The starting design is an 84-residue minibinder against a DUF3617 family protein from Sphingomonadales. It has five strands and a helix, and it sits with several of its strands and loops against a stranded face of the target.

Target sequence: MRLRFAIPLMLVPFSAEAQPAPDLKALQGFAPGAWQVTAIGGQSSSSQCLQDSAALLMGGRPGAQCSFSIIADSADSGTVTYRCSSGRSGRTSIRRDAKGIFTVDAQGLENGHPFQDRSEWRRSGGC

Starting design: DDEEEVNVVNFGDDRSAFAIFPWGDDDGPDVAPFPPVRNAEEARRALAEEFPDYDVELLSERFRPAPPGADRDYTVLRFRLRRR

Co-folded model of the target and the binder:
Amino acid sequence: MRLRFAIPLMLVPFSAEAQPAPDLKALQGFAPGAWQVTAIGGQSSSSQCLQDSAALLMGGRPGAQCSFSIIADSADSGTVTYRCSSGRSGRTSIRRDAKGIFTVDAQGLENGHPFQDRSEWRRSGGC
Amino acid sequence: DDEEEVNVVNFGDDRSAFAIFPWGDDDGPDVAPFPPVRNAEEARRALAEEFPDYDVELLSERFRPAPPGADRDYTVLRFRLRRR
């Protein structure tokens, strides 16, 4: 198995005023509403109302004062890193599998505790 | 310079993992994907393959139960990478 590590120099100029969701091509089909979240490789399923795509990039957990950096941006997939003043930082890869269906692979640290979640997000309607 | 510490976090239930690189000029850690590994020796070999100019030494292996609000236990593997 081949492992590739990016050796990024993370000099990212963040705007302190507005931290909207980054403009990933794969997210252009995102719509606010009710989303069914199913853990991949697990048994949990839940529903969550999303107002914007930033919540999707953070695995459905809200963060405070988050800054995003785009690592990859393709028509149907993208990868970002982010840091929040709330003590959360992470790297999230998304893939749009179909209209209203995303696979989200989120990993990072929350208050010093690592997390890694893989989930399918499927829009189910309005809230 | 010629010595780095790398943490590999391993979630054992499906052997998913990622690496944490503490880079010197950043305020926060750099998180990168890591292959699924079954044990510390597999992680050491994966690091040695990615960084062939470095000696890779396991410093510690620590199990952590899932923190409150989380459902996954994890193991932290700390490695020293020293340039040959």

Binder residues Val9, Phe11, Phe18 and Tyr74 gather around the target's Pro114, with the two phenylalanines also reaching its Gln116. The binder's Ile20 and Pro29 lie against target Leu109, Val31 against Gln107, Pro33 against Arg91 and Pro67 against His113. Binder Asp14 forms a salt bridge with target Arg118, and binder Arg72 hydrogen bonds to the backbone of Gln116.

All structures and outcomes here are computed rather than measured, with each effect coming from a comparison of predicted interfaces. Each candidate is built on, and compared with, the best design so far, which I call the working design.

## Candidate 1: position 34

With tyrosine in place of the binder's Phe34, predicted binding deteriorates. This loop residue has no steady target contact to begin with, yet adding a hydroxyl leaves the binder without a reliable pose. The contacts don't explain why, and Phe34 stays.

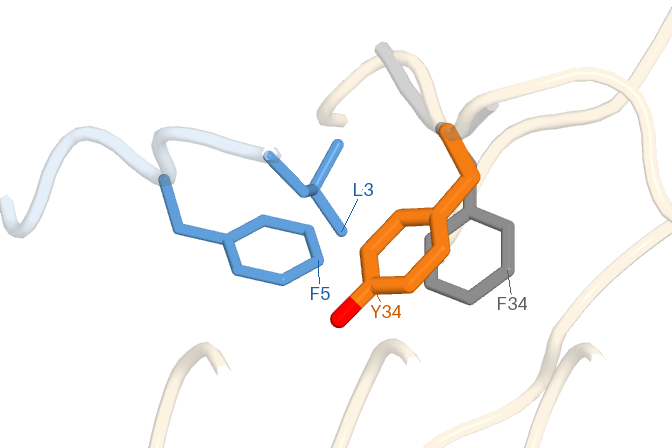
Tyrosine in place of Phe34, laid onto the earlier pose near target Leu3 and Phe5, with the old side chain gray, the new one orange and target residues blue. Dashes in these pictures mark polar contacts in a single prediction; the text goes by what most predictions agree on, which may be fewer bonds.

## Candidate 2: positions 4 and 76

Leucine in place of Glu4, together with isoleucine in place of Val76, leaves predicted binding about where it was. Neither strand position touches the target steadily, before or after. The pose shifts and the backbone of binder Asp26 gains a hydrogen bond to target Arg83, but with no net benefit, so neither replacement is kept.

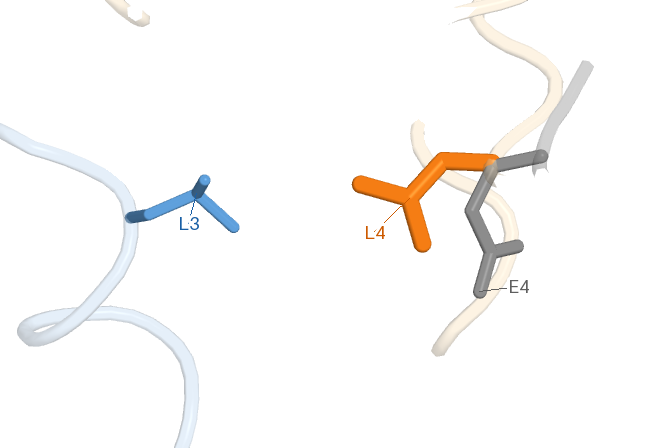
Leucine in place of Glu4, shown with target Leu3.

## Candidate 3: positions 14 and 50

With glutamine in place of Asp14 and aspartate in place of Glu50, the target is predicted to be engaged less well. No dependable pose emerges. A neutral glutamine cannot keep the loop's salt bridge to target Arg118, whereas Glu50, on the helix, has no steady contact to lose. That makes the lost charge the likelier cause, although the pair is not separated. Both are dropped.

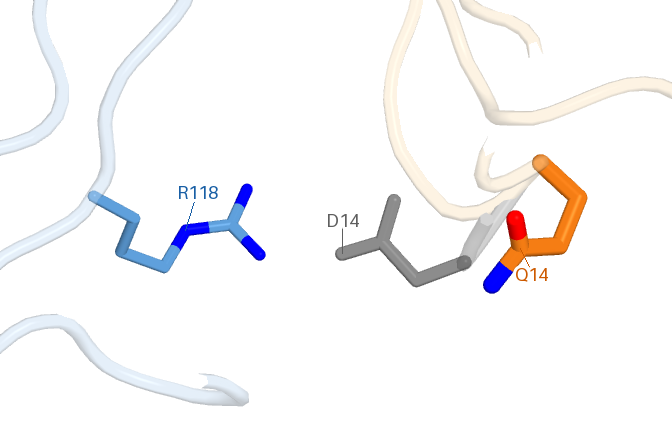
Glutamine in place of Asp14, shown with target Arg118.

## Candidate 4: position 18

Glycine in place of Phe18 is a predicted regression from the working design. The ring, on the second strand, lies against target Gln107, Pro114 and Gln116, and without it the binder's placement becomes uncertain. Glycine removes all that packing surface and is also a poor strand former, so either effect could be responsible. It is not kept.

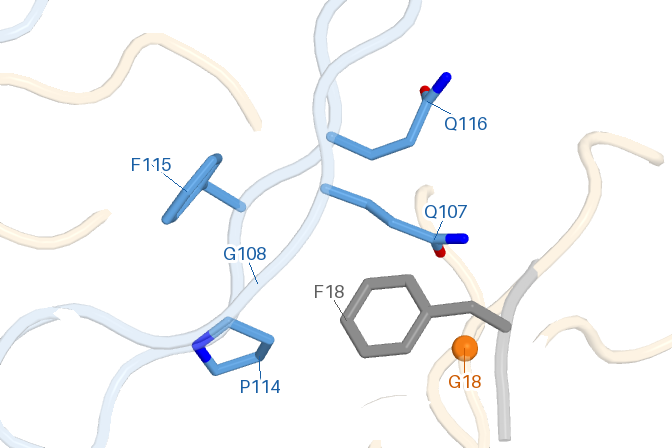
Glycine in place of Phe18, shown with target Gln107, Pro114 and Gln116.

## Candidate 5: positions 20 and 34

The candidate with valine in place of Ile20 and arginine in place of Phe34 is expected to bind worse. Again there is no trustworthy pose. Valine shortens a strand side chain that rests on target Leu109, and arginine puts a charge where even tyrosine was unfavorable. Either could account for the result, and the working design is still the starting one.

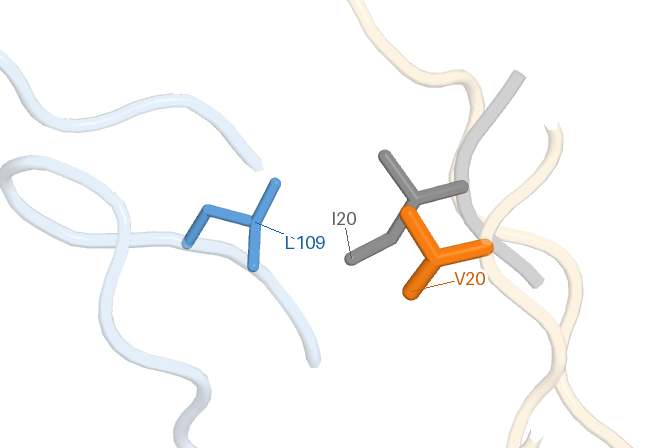
Valine in place of Ile20, shown with target Leu109.

## Candidate 6: positions 7 and 18

With aspartate in place of Asn7 and isoleucine in place of Phe18, predicted binding is greatly enhanced. Position 7, on the first strand, has no steady target contact in either form. Ile18 meets the same target residues the ring did: Gln107, Pro114 and Gln116. The pose shifts, however, and binder Pro33 moves from target Arg91 to Gln107.

My reading is that isoleucine keeps the hydrophobic packing that glycine lacked, while its compact, strand-friendly shape lets the binder settle differently. Asp7 may contribute too, since nothing isolates either replacement. Both go into the working design.

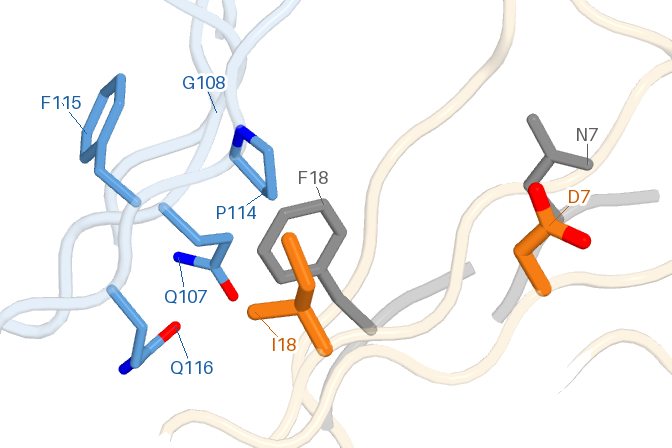
Isoleucine in place of Phe18 and aspartate in place of Asn7, shown with target Gln107, Pro114 and Gln116.

## Candidate 7: position 27

With asparagine in place of Asp27, predicted binding improves. In the working design's pose, this loop aspartate leans on target Arg83 and forms a salt bridge with it. Asparagine gives up the charge pairing but hydrogen bonds to Ser69 and Thr81, including the Thr81 backbone, and packs against Thr81, Tyr82 and Arg83. Nearby, binder Asp25 gains a hydrogen bond and packing with Thr81, and binder Asp30 forms a salt bridge with target Arg91.

An amide can both donate and accept hydrogen bonds, which probably suits this hydroxyl-rich patch better than a carboxylate of nearly the same size. Asn27 is carried forward.

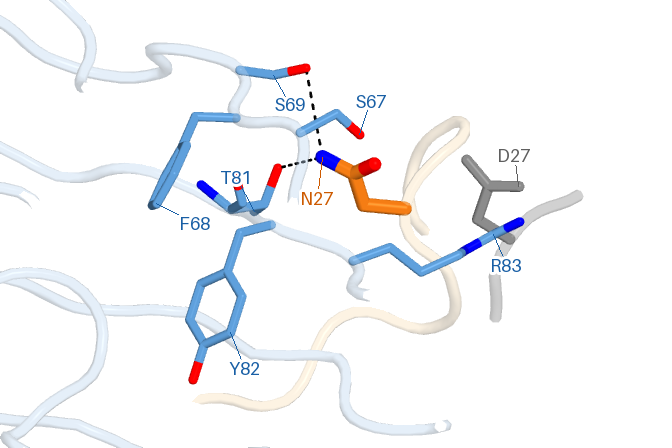
Asparagine in place of Asp27, with the old binder laid onto the new pose beside target Ser69, Thr81, Tyr82 and Arg83.

## Candidate 8: positions 64 and 74

Glutamate in place of Arg64, along with valine in place of Tyr74, pushes predicted binding sharply downward. In the working design, Tyr74 on the fifth strand hydrogen bonds to target His113 and packs against Pro114. Valine keeps only the Pro114 contact, while position 64 on the fourth strand, previously without a steady contact, now touches His113.

Elsewhere, binder Arg15, Asp25 and Val31 lose their packing with target Gly41, Thr81 and Leu109, respectively. The disturbance seems to spread across the interface, and the pair is dropped.

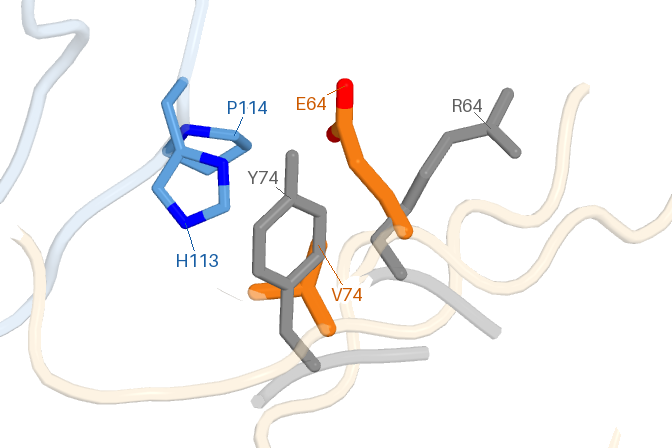
Valine in place of Tyr74 and glutamate in place of Arg64, shown with target His113 and Pro114.

## Candidate 9: positions 26 and 74

With glutamate in place of Asp26 and valine in place of Tyr74, the target is predicted to be engaged about as well as before. Asp26 only grazes target Arg83, whereas the longer glutamate hydrogen bonds to Ser69. Val74 loses the tyrosine's hydrogen bond but packs against both His113 and Pro114.

Binder Ala70 and the Arg72 backbone also pick up His113, and binder Asp71 pairs with target Arg61, while the Arg15 and Val31 contacts with Gly41 and Leu109 disappear. Gains may be offsetting losses, so valine at 74 is tolerable in some company. Neither replacement is adopted here.

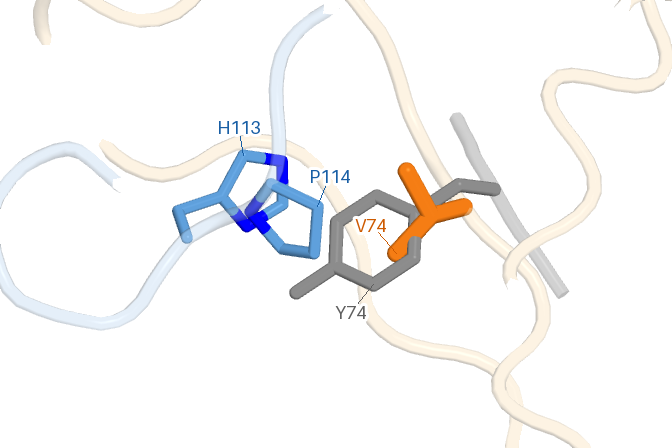
Valine in place of Tyr74, shown with target His113 and Pro114.

## Candidate 10: position 11

Arginine in place of Phe11 is a large predicted step backward. From the first strand, the ring covers target Pro114, Phe115 and Gln116, and with arginine no convincing pose is found. A flexible, charged side chain is presumably a poor substitute for a flat nonpolar face on this stretch. Phe11 stays.

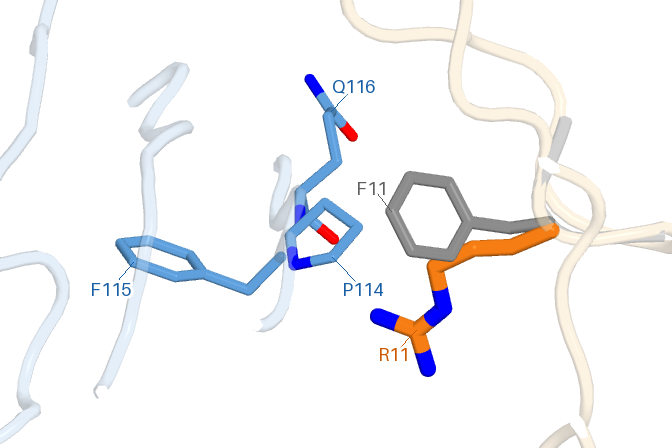
Arginine in place of Phe11, laid onto the earlier pose beside target Pro114, Phe115 and Gln116.

## Candidate 11: positions 26 and 30

The candidate with glutamate in place of Asp26 and lysine in place of Asp30 is expected to bind better. Glu26 again exchanges a glancing contact with target Arg83 for a hydrogen bond to Ser69. Further along the loop, Lys30 gives up the salt bridge to target Arg91 and packs against it instead, bringing two positive charges close together. Binder Arg15 loses its contact with Gly41.

The like charges would normally be a cost. The Ser69 bond or the lysine's packing may outweigh it, or lysine may ease repulsion within a very acidic loop. Neither replacement is tested alone, and both join the working design.

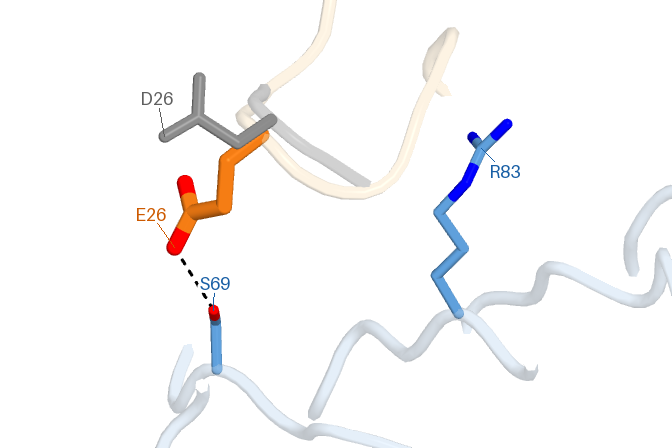
Glutamate in place of Asp26, shown with target Ser69 and Arg83.

## Candidate 12: position 27

With tyrosine in place of Asn27, predicted binding is greatly reduced. The ring packs against target Ser67, Ser69, Thr81 and Arg83, but the asparagine's hydrogen bonds are gone, and binder Asp25 no longer packs on Thr81. Taken with the aspartate comparison, this suggests that the site rewards a small, neutral hydrogen-bonding group over charge or bulk. Asn27 stays.

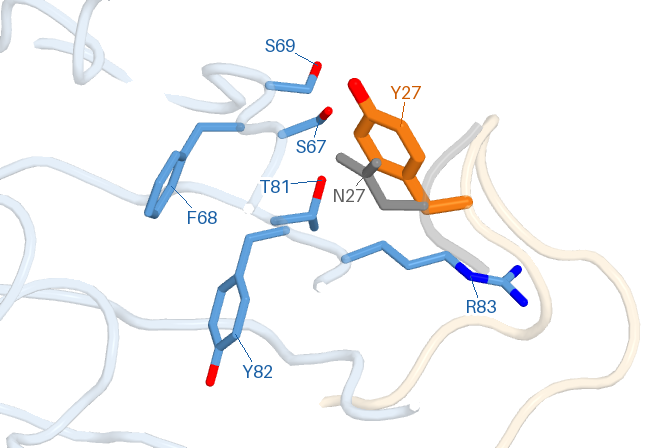
Tyrosine in place of Asn27, shown with target Ser67, Ser69, Thr81 and Arg83.

## Candidate 13: position 74

With glutamine in place of Tyr74, predicted binding deteriorates badly. Tyrosine offers a hydroxyl to target His113 and a ring to Pro114, and with glutamine the pose can no longer be trusted. Glutamine can still hydrogen bond, and valine, which cannot, at least holds a pose, so nonpolar packing looks like an important part of this position's job. Tyr74 stays.

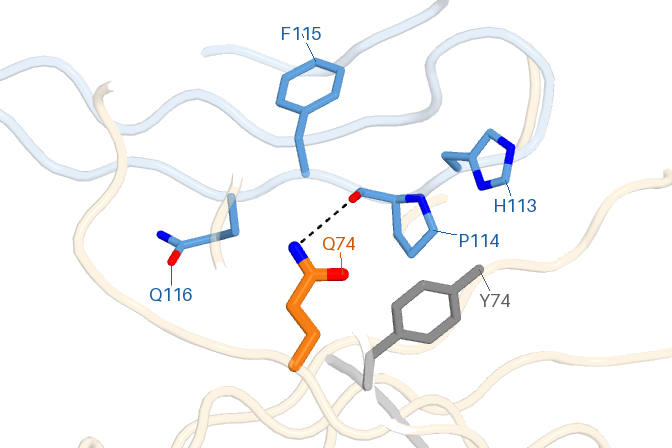
Glutamine in place of Tyr74, shown with target His113, Pro114, Phe115 and Gln116.

## Candidate 14: positions 11 and 74

Serine in place of Phe11, with phenylalanine in place of Tyr74, sends predicted binding steeply down. No reliable placement remains. Serine strips away the ring covering target Pro114 through Gln116, while phenylalanine removes the hydroxyl that bonds to His113. Given the arginine result, I suspect position 11, but this pair cannot show whether Phe74 alone would be acceptable. Both are dropped.

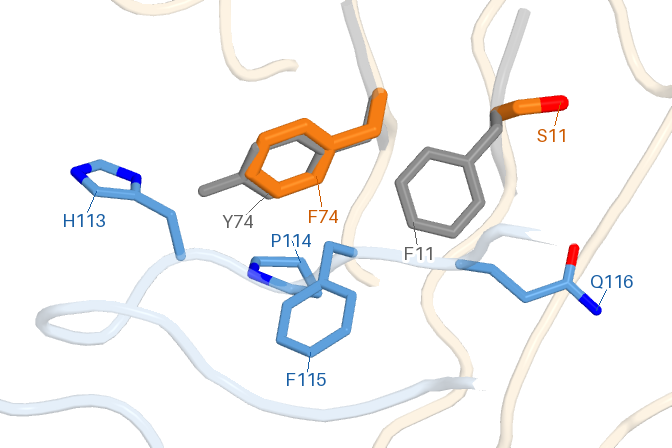
Phenylalanine in place of Tyr74 and serine in place of Phe11, laid onto the earlier pose beside target His113, Pro114, Phe115 and Gln116.

## Candidate 15: positions 64 and 74

With glutamate in place of Arg64 and valine in place of Tyr74, now alongside Glu26 and Lys30, the target is predicted to be engaged far less well. Glu64 hydrogen bonds to target His113, and Val74 touches His113 but loses both the tyrosine's hydrogen bond and its hold on Pro114.

The binder's Arg72 backbone also bonds to His113, and its Asp71 gains a salt bridge to target Arg61 while coming close to the like-charged Asp117. These new polar contacts apparently do not make up for the tyrosine, and the pair is dropped again.

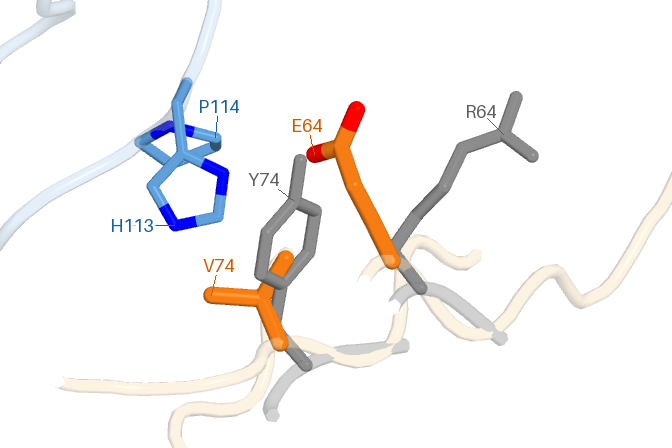
Valine in place of Tyr74 and glutamate in place of Arg64, shown with target His113 and Pro114.

## Candidate 16: positions 64 and 67

Glutamate in place of Arg64, with threonine in place of Pro67, brings no real change in predicted binding. Position 64 has no steady target contact in either form. In the loop, Thr67 only brushes target His113 where proline packed against it, and binder Ala70 moves in on that histidine, perhaps compensating.

Glu64 is therefore tolerated here, with Tyr74 present, which suggests that the large losses in candidates 8 and 15 involve its combination with Val74. The working design is unchanged.

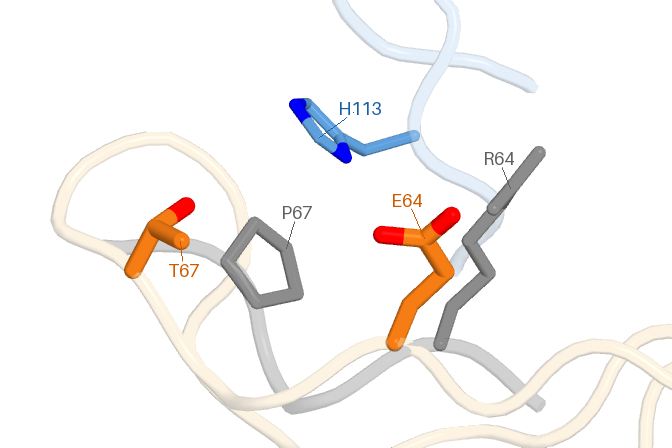
Threonine in place of Pro67 and glutamate in place of Arg64, shown with target His113.

## The resulting design and what the target wants

The best design overall is candidate 11, which carries Asp7, Ile18, Glu26, Asn27 and Lys30. It is predicted to bind far better than the starting design, and its interface is modelled with confidence.

Final design: DDEEEVDVVNFGDDRSAIAIFPWGDENGPKVAPFPPVRNAEEARRALAEEFPDYDVELLSERFRPAPPGADRDYTVLRFRLRRR

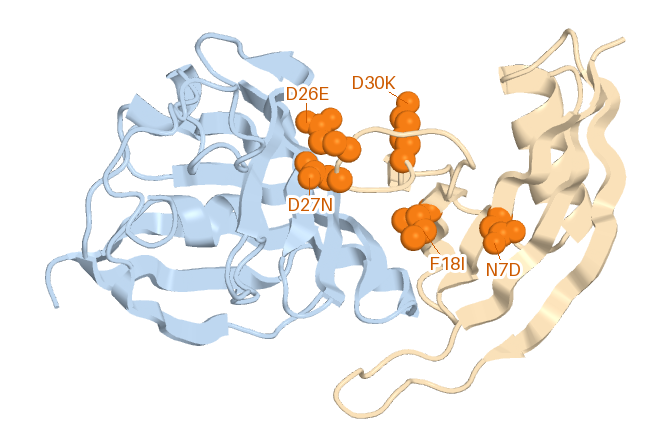
The whole final complex, with the target pale blue, the binder pale orange and the side chains that differ from the start as orange spheres.

The predictions favor nonpolar cover for the target's His113 to Gln116 stretch. That means an aromatic ring at binder position 11, Val9 beside it on Pro114, and tyrosine at 74 to pack on Pro114 while hydrogen bonding to His113. Pro67 and Arg72 complete this patch. Next to it, a branched hydrophobic residue at 18 meets target Gln107 and Gln116, with binder Val31 and Pro33 covering Gln107 to Leu109.

At the target's Ser69, Thr81 and Arg83, the predictions favor well-fitted hydrogen bonds. Asparagine at binder position 27 has the clearest support, flanked by Asp25 and Glu26. The salt bridges at 27 and 30 appear dispensable, though Glu26 and Lys30 are only shown to help as a pair, as are Asp7 and Ile18.

The modelled outcomes argue against arginine and probably serine at 11, glycine at 18, a bulky ring at 27, glutamine at 74, and Val74 combined with Glu64. They also counsel caution with Asp14, Ile20 and Phe34, since every candidate that changes one of them loses its pose.